The target is a type II toxin-antitoxin system RelE/ParE family toxin from Brachyspira.

Target sequence: MNIEFYKNSNGKEPVKDFIDSLSSDNKKLFSAKILTVSKLLQKDIISRELFKKISEDIWEIRFKNIRVFVFIKNYNMYLLHAIIKKRDDIPKRDLNLAIKRAKEIKDYIK

Starting nanobody, numbered sequentially along the chain: QVQLQESGGGLVQAGGSLRLSCAASGSISSLPVAGWYRQAPGKQREFVAISPDGISVYAGSVKGRFTISRDNAKNTVYLQMNSLEPEDTAVYYCNVLLEFSEYWGQGTQVTVSA

Predicted starting complex, target first:
Amino acid sequence: MNIEFYKNSNGKEPVKDFIDSLSSDNKKLFSAKILTVSKLLQKDIISRELFKKISEDIWEIRFKNIRVFVFIKNYNMYLLHAIIKKRDDIPKRDLNLAIKRAKEIKDYIK
Amino acid sequence: QVQLQESGGGLVQAGGSLRLSCAASGSISSLPVAGWYRQAPGKQREFVAISPDGISVYAGSVKGRFTISRDNAKNTVYLQMNSLEPEDTAVYYCNVLLEFSEYWGQGTQVTVSA
């Protein structure tokens, strides 16, 4: 499964910028976790500890206090949005942003 | 620049146990994600186990019989294989995921006789 970064109209990639802001060790582990989830989902292997389905094509990847929203379509995983979770739940604003970005990609690939 | 060295394979009777080891070396300060795959003759390589961030995920065919573990001080990952069956006969490969890259060992043969 191919890994793609969501890119906004200004050409910026918010999840890539998020990864670049992490410590060297966390960047390595985070990148490996994304690849792990990509491989597991391609084989239809489910792990609630590693990821959770949000909607038909949107998943939440879990890594310690980090949450990453992804859109999966046509053997591509698009990294939509990443946050550091400070509370027990995910802020509605962040969830809505991920859904919006998934819709943008969905409209582009039709 | 990661080198993987597997060991611990061999011949064992059905119902027996083996422990595989995979030592990682080279330009690496830690093992973020390690796993095991296997390939039986004439078949595609199949997933066995992976351990990202202290969480362990297993293929259904080995769950409850196999245990993945790691020693971070030695950059080594292990696969404890209990209650082995003839269907477990395969070459077992260590796999390390680091910075969106995959690294593979050369494999170790496990043969389970009836």
């Amino acid at each position: 499964m191919n890994i793609e970064f969501y890119k906004n109209s200004n050409g910026k990639e918010p999840v890539k910028d998020f990864i670049d802001s992490l410590s060297s060790d966390n960047k390595k582990l985070f990148s490996a976790k994304i690849l792990t989830v990509s491989k597991l989902l391609q084989k239809d292997i489910i792990s609630r500890e590693l990821f959770k389905k949000i909607s038909e094509d949107i998943w939440e990847i879990r890594f310690k206090n980090i949450r990453v929203f992804v859109f999966i379509k046509n053997y591509n995983m698009y990294l939509l949005h990443a946050i550091i979770k400070k509370r027990d739940d995910i802020p509605k604003r962040d969830l809505n942003l991920a859904i919006k970005r998934a819709k943008e990609i969905k409209d582009y690939i039709k | 620049q990661v080198q993987l060295q597997e060991s611990g394979g061999g011949l064992v009777q059905a119902g027996g146990s083996l422990r595989l080891s995979c030592a990682a070396s080279g330009s690496i300060s830690s093992l973020p994600v390690a796993g095991w795959y296997r390939q039986a003759p004439g078949k595609q390589r199949e997933f066995v186990a992976i351990s990202p961030d202290g969480i362990s995920v297993y293929a259904g065919s080995v769950k409850g019989r196999f245990t993945i573990s790691r020693d971070n001080a030695k950059n080594t990952v292990y696969l404890q294989m209990n209650s082995l069956e003839p269907e477990d006969t395969a070459v077992y490969y260590c796999n390390v995921l680091l910075e969106f890259s995959e690294y593979w060992g050369q494999g170790t043969q496990v043969t389970v006789s009836a």

All structures and binding effects here were computed rather than measured, and they may be mistaken.

The first trial made S29Y, D53I, I55F and E102A in the starting nanobody, and predicted affinity was lower. Neither version could be placed reliably on the target, so there were no contacts to explain the difference. The starting design remained the template, the best design so far and the one to be mutated next.

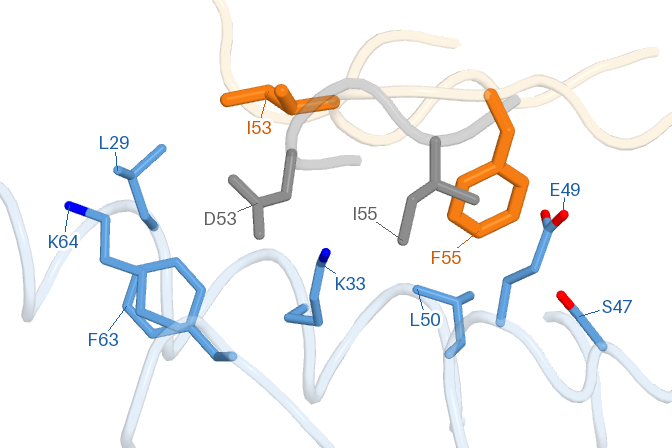
Binder mutations I55F and D53I near target L29, E49, L50 and F63, with old side chains in gray, new ones in orange and target residues in blue. Each close-up shows one of several predicted models, with close polar atoms joined by dashes; some don't hold up in repeat predictions, and the text doesn't count them.

Trial 2 changed the binder's CDR3 loop with L97I, L98N, E99G and S101R. Predicted affinity was higher, and this became the template. A defined binding pose emerged, with I97 against target A32, L35 and K39 and the G99 backbone hydrogen bonded to the backbone of target K28 and A32. Binder N98 only grazed the target, and R101 made no lasting contact. Removing the side chain at 99 may have let the two backbones meet, though the four mutations were not separated.

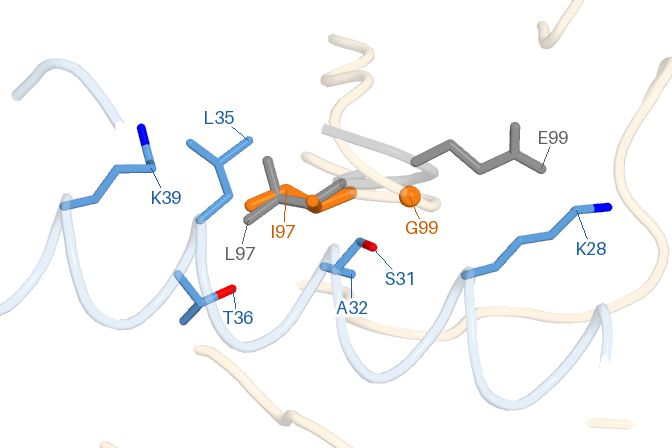
L97I and E99G beside target K28, A32, L35 and K39.

Trial 3 combined I55L, G99N and F100Y, which were expected to hurt badly. In the template, I55 lay against target E49 and L50, G99 made its backbone bonds, and F100 nestled among target I3, S31 and I34. The variant had no dependable pose. Crowding around CDR3 was a plausible cause, but no single mutation could be blamed.

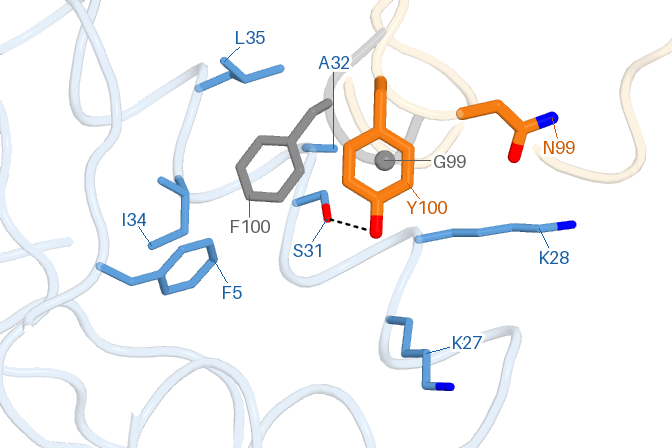
F100Y and G99N with target F5, K28, S31, A32 and I34.

In trial 4, I55V alone left predicted affinity about the same, and the template was kept. Valine at this CDR2 position touched target E49 and L50 just as isoleucine had, suggesting that the extra carbon contributed little.

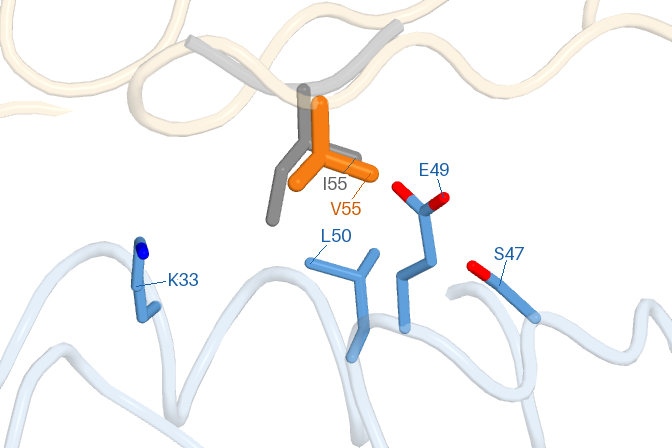
I55V next to target E49 and L50.

Trial 5 made V33T, D53Y and I55V. The set was expected to help, and all three mutations entered the template. In CDR1, V33 had rested against target A32 and T36; threonine kept the T36 contact and added a hydrogen bond to it. In CDR2, D53 had touched only target L29, whereas tyrosine also reached F63 and K64 and made a backbone hydrogen bond to target K33. Binder P52 gained contact with target T36, while V55 kept the same neighbors.

Since I55V had been neutral alone, the gain probably came from one or both of the others. An aromatic ring suits a leucine and phenylalanine surface better than a short acid does, and a hydroxyl gives a threonine a polar partner.

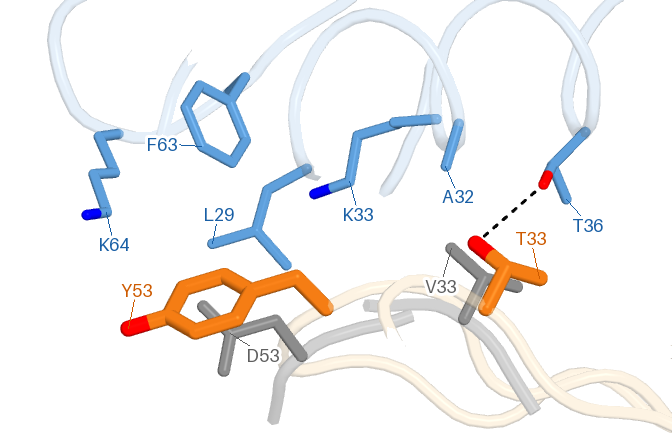
D53Y and V33T among target L29, K33, T36, F63 and K64.

With Y53D, S56P, V57Y and I97F in trial 6, predicted affinity was much lower. The set removed the Y53 ring, enlarged V57 where it met target L40, and enlarged I97 against the target helix bearing A32, L35 and K39. Binder S56 had no stable contact, though proline there could have distorted the loop. The variant's placement was too uncertain to distinguish these effects.

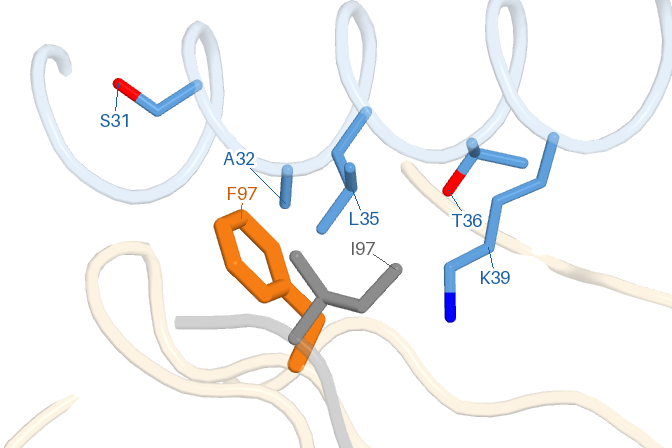
I97F beside target A32, L35 and K39.

Trial 7 introduced P32L, T33E and G99E, and was expected to hurt severely. Binder P32 had sat against target K28 and L29, T33 had bonded to target T36, and G99 had met the target backbone. All three replacements were larger, and the pose was no longer well defined, perhaps because this close approach left little spare room.

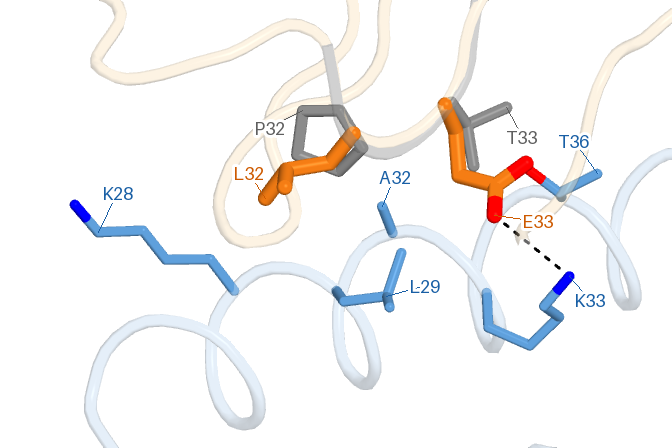
T33E and P32L near target K28, L29 and T36.

Trial 8 tried Y53S, I97F, F100Y and E102R, giving far lower predicted affinity. In the template, E102 formed a salt bridge with target K39, which arginine would be likely to repel. The set also stripped away the Y53 ring and altered the nonpolar contacts of I97 and F100, the latter with target I3, F5, S31 and I34. With no credible pose, the cause stayed open.

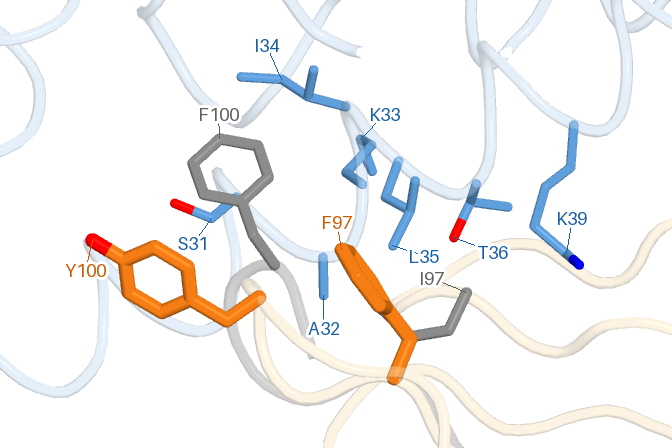
F100Y and I97F, with the variant laid onto the template's pose, near target S31, I34, L35 and K39.

Y53F, V55I and G99R made up trial 9, and predicted affinity was again much lower. The binder could not be positioned reliably. Y53F kept the ring that met target L29, F63 and K64, and isoleucine and valine had earlier been interchangeable at 55. Suspicion therefore fell on placing a long arginine where G99 met the target backbone, although the lost tyrosine hydroxyl could also have mattered.

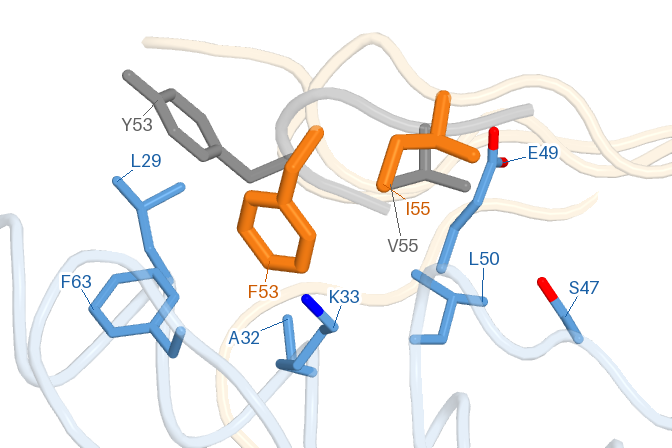
Y53F and V55I with target L29, E49, L50 and F63.

Trial 10 tested G99V by itself, and it was expected to hurt greatly. Glycine had bonded to the backbone of target K28 and A32, and this one change was enough to leave the pose unresolved. Glycine has only a hydrogen for a side chain and can adopt backbone angles that other residues resist. Either property might explain its fit here, and why the sets carrying asparagine, glutamate or arginine at 99 had fared so poorly.

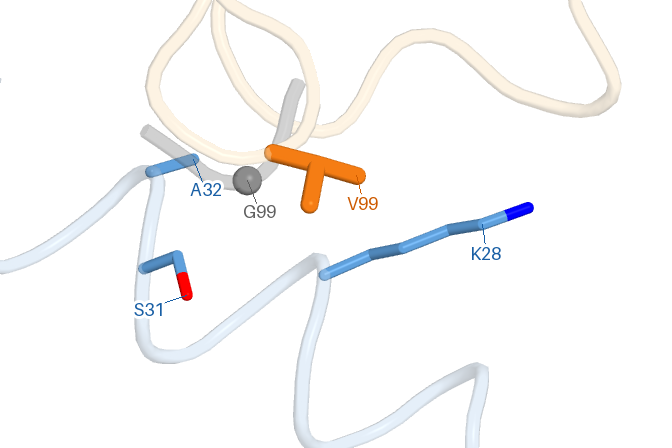
G99V next to target K28, S31 and A32.

In trial 11, I50V, V57Y and F100Y gave much lower predicted affinity. Binder I50 had touched target T36 and L40, with V57 also on L40, while F100 occupied the largely nonpolar patch around target I3, F5 and I34. No clear pose remained even though G99 was intact. Burying a tyrosine hydroxyl in that patch could be costly, but so could reshaping the contacts with L40.

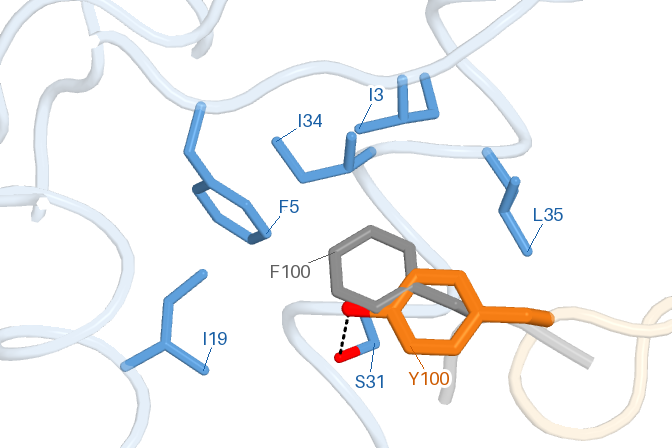
F100Y among target I3, F5, I19, S31 and I34.

Trial 12 made the single mutation P52I, and predicted affinity was lower. Isoleucine kept proline's contacts with target T36 and L50 and added K33, while binder P32 picked up target A32. However, binder Y53 lost both its contact with target L29 and its backbone hydrogen bond to target K33. Proline's rigid ring may hold CDR2 in a shape that serves nearby residues, a benefit the added contacts apparently did not replace.

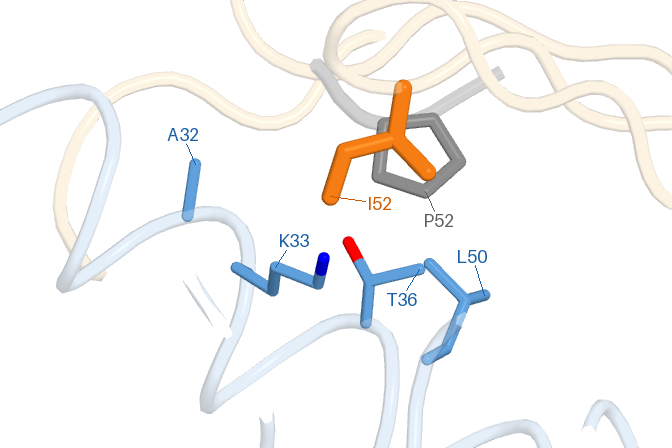
P52I beside target K33, T36 and L50.

Trial 13 brought together V57L, F100V and E102D, which were expected to hurt substantially. The variant had no trustworthy pose, leaving only the old contacts as clues. Valine would fill less of the patch occupied by F100, aspartate might fall short of target K39, and leucine might crowd target L40. Preserving charge and nonpolar character was not enough.

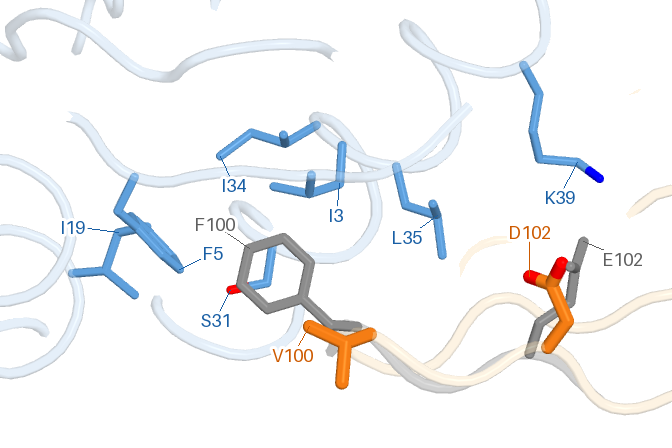
F100V and E102D, with the variant overlaid on the template's pose, near target I3, F5, I34 and K39.

For P52M, Y53V and V55G in trial 14, predicted affinity was lower. Methionine kept target T36 and L50 and added K33. V53 retained target L29 and F63 and the backbone bond to K33, but no longer reached K64. G55 lost target E49 and only brushed L50, and binder T33 lost its hydrogen bond to target T36. Thinner coverage by CDR2 and that missing bond may both have contributed.

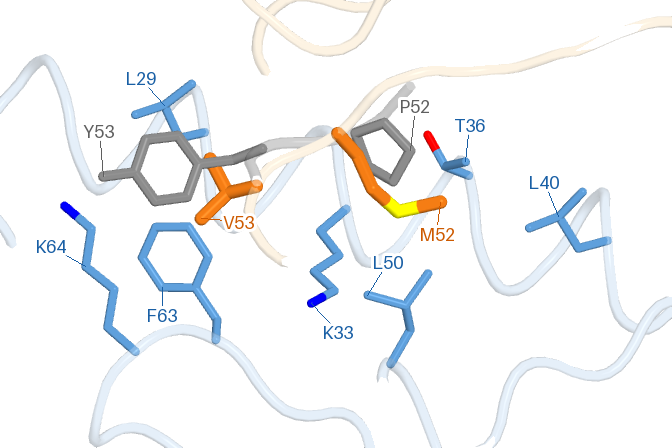
Y53V and P52M with target L29, K33, T36, L50 and F63.

Trial 15 made only T33S, which was expected to help and was carried into the template. Serine kept the hydrogen bond to target T36 while giving up threonine's packing against it, and binder framework residue Y37 gained contact with target K39. The hydroxyl thus seemed to be the useful part, and dropping the methyl group may have let the binder settle more comfortably against the helix.

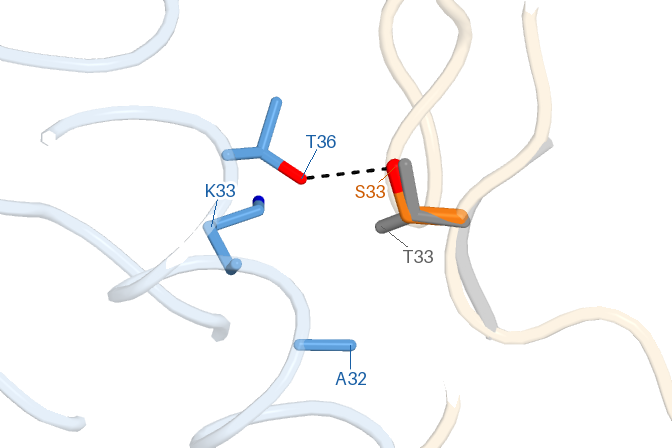
T33S next to target A32, K33 and T36.

Trial 16 applied S56A, I97V, G99Q and F100I to the new template, and predicted affinity was far lower. No convincing pose was found. Replacing G99 at its backbone contact might have sufficed, but the set also shortened I97 and removed the F100 ring from its place among target I3, F5, I19, S31 and I34.

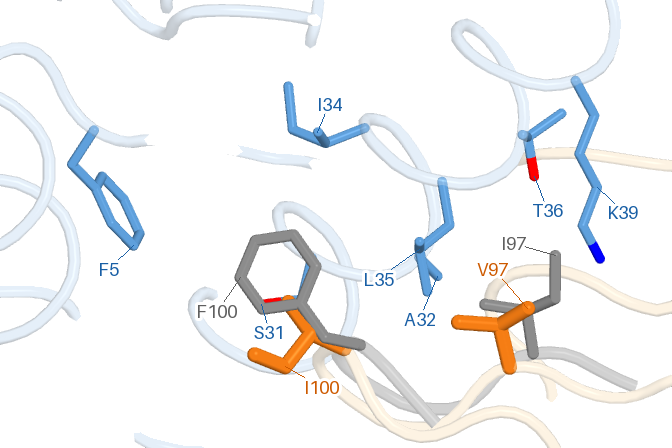
F100I and I97V near target F5, A32, I34, L35 and K39.

In trial 17, P52V, S56T, I97L and N98D were expected to hurt a great deal. Here the pose remained defined. V52 lost target L50, and L97 touched target T36 in place of A32 while keeping L35 and K39. Positions 56 and 98 still made little or no contact. Elsewhere, binder Y37 lost a hydrogen bond to target K39, binder I50 came away from target L40, and binder Y53 lost its backbone bond to target K33. That last loss echoed P52I, again suggesting a supporting role for proline, though the other mutations could have shared the blame.

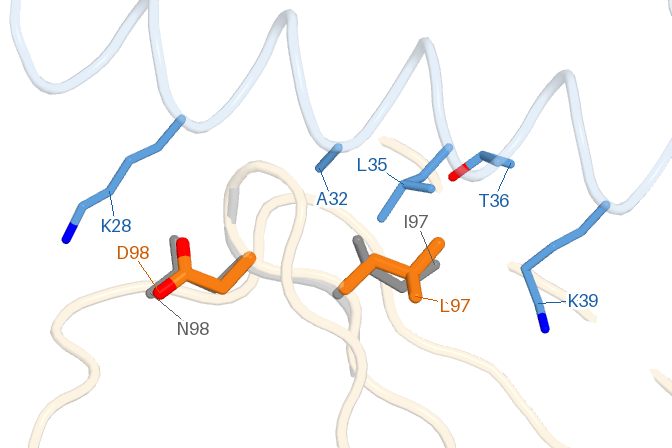
I97L and N98D beside target K28, A32, L35, T36 and K39.

Trial 18 combined S56T, I97H, N98S and F100P, and predicted affinity was much lower. The binder's position became uncertain. Because S56 and N98 had scarcely engaged the target, the likelier causes were a polar histidine facing target A32 and L35 and a proline that removed the F100 ring while constraining the backbone beside G99.

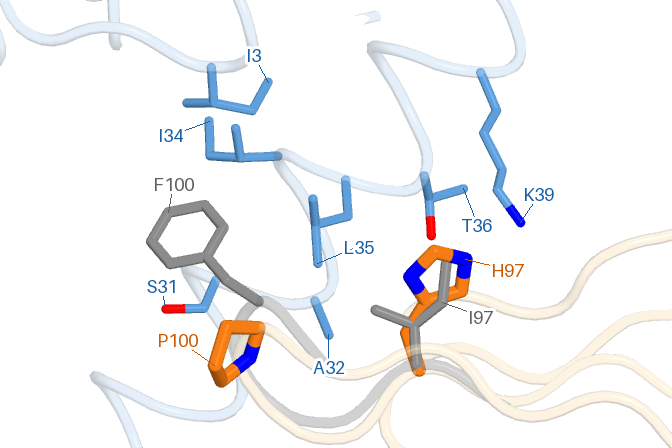
I97H and F100P with target I3, S31, A32, I34 and L35.

The best design overall came from trial 15 and carried V33S, D53Y, I55V, L97I, L98N, E99G and S101R. Its predicted affinity was far higher than that of the start, although its modelled interface was only moderately certain.

Final sequence: QVQLQESGGGLVQAGGSLRLSCAASGSISSLPSAGWYRQAPGKQREFVAISPYGVSVYAGSVKGRFTISRDNAKNTVYLQMNSLEPEDTAVYYCNVINGFREYWGQGTQVTVSA

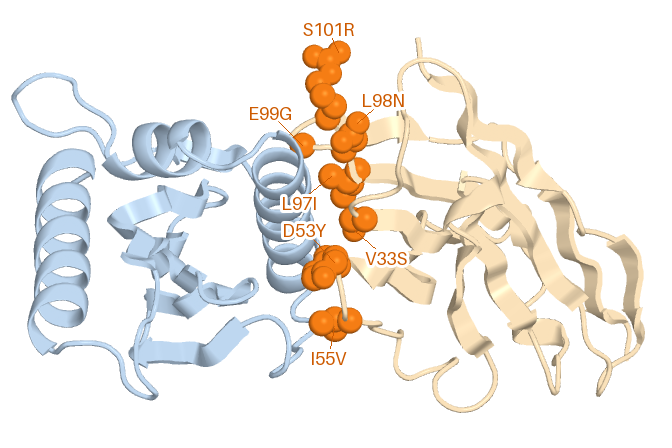
The whole final complex, with the target in pale blue, the binder in pale orange and side chains that differ from the start as orange spheres.

Against this target, the predictions favor a binder whose CDR3 lies close along the helix running through target K28 to L40. The clearest preference is for glycine at binder position 99, where the backbones hydrogen bond. Around it they favor isoleucine at 97, phenylalanine at 100 for the nonpolar patch of target I3, F5, I19 and I34, and glutamate at 102 to pair with target K39. Those three were only ever changed in combinations, so their individual importance is less sure.

In CDR1, the predictions favor a small hydroxyl side chain at 33 facing target T36, with serine ahead of threonine. In CDR2, they favor proline at 52, probably tyrosine at 53 to span target L29, F63 and K64, and either valine or isoleucine at 55. Binder P32 and Y37 complete the modelled interface, along with the nonpolar F47, I50 and V57 around target L40.

The predictions argue most directly against adding a side chain at 99 or replacing P52. More tentatively, they discourage changing the size or polarity of I97 and F100, reversing the charge at 102, or trimming 53 and 55 until they lose their reach.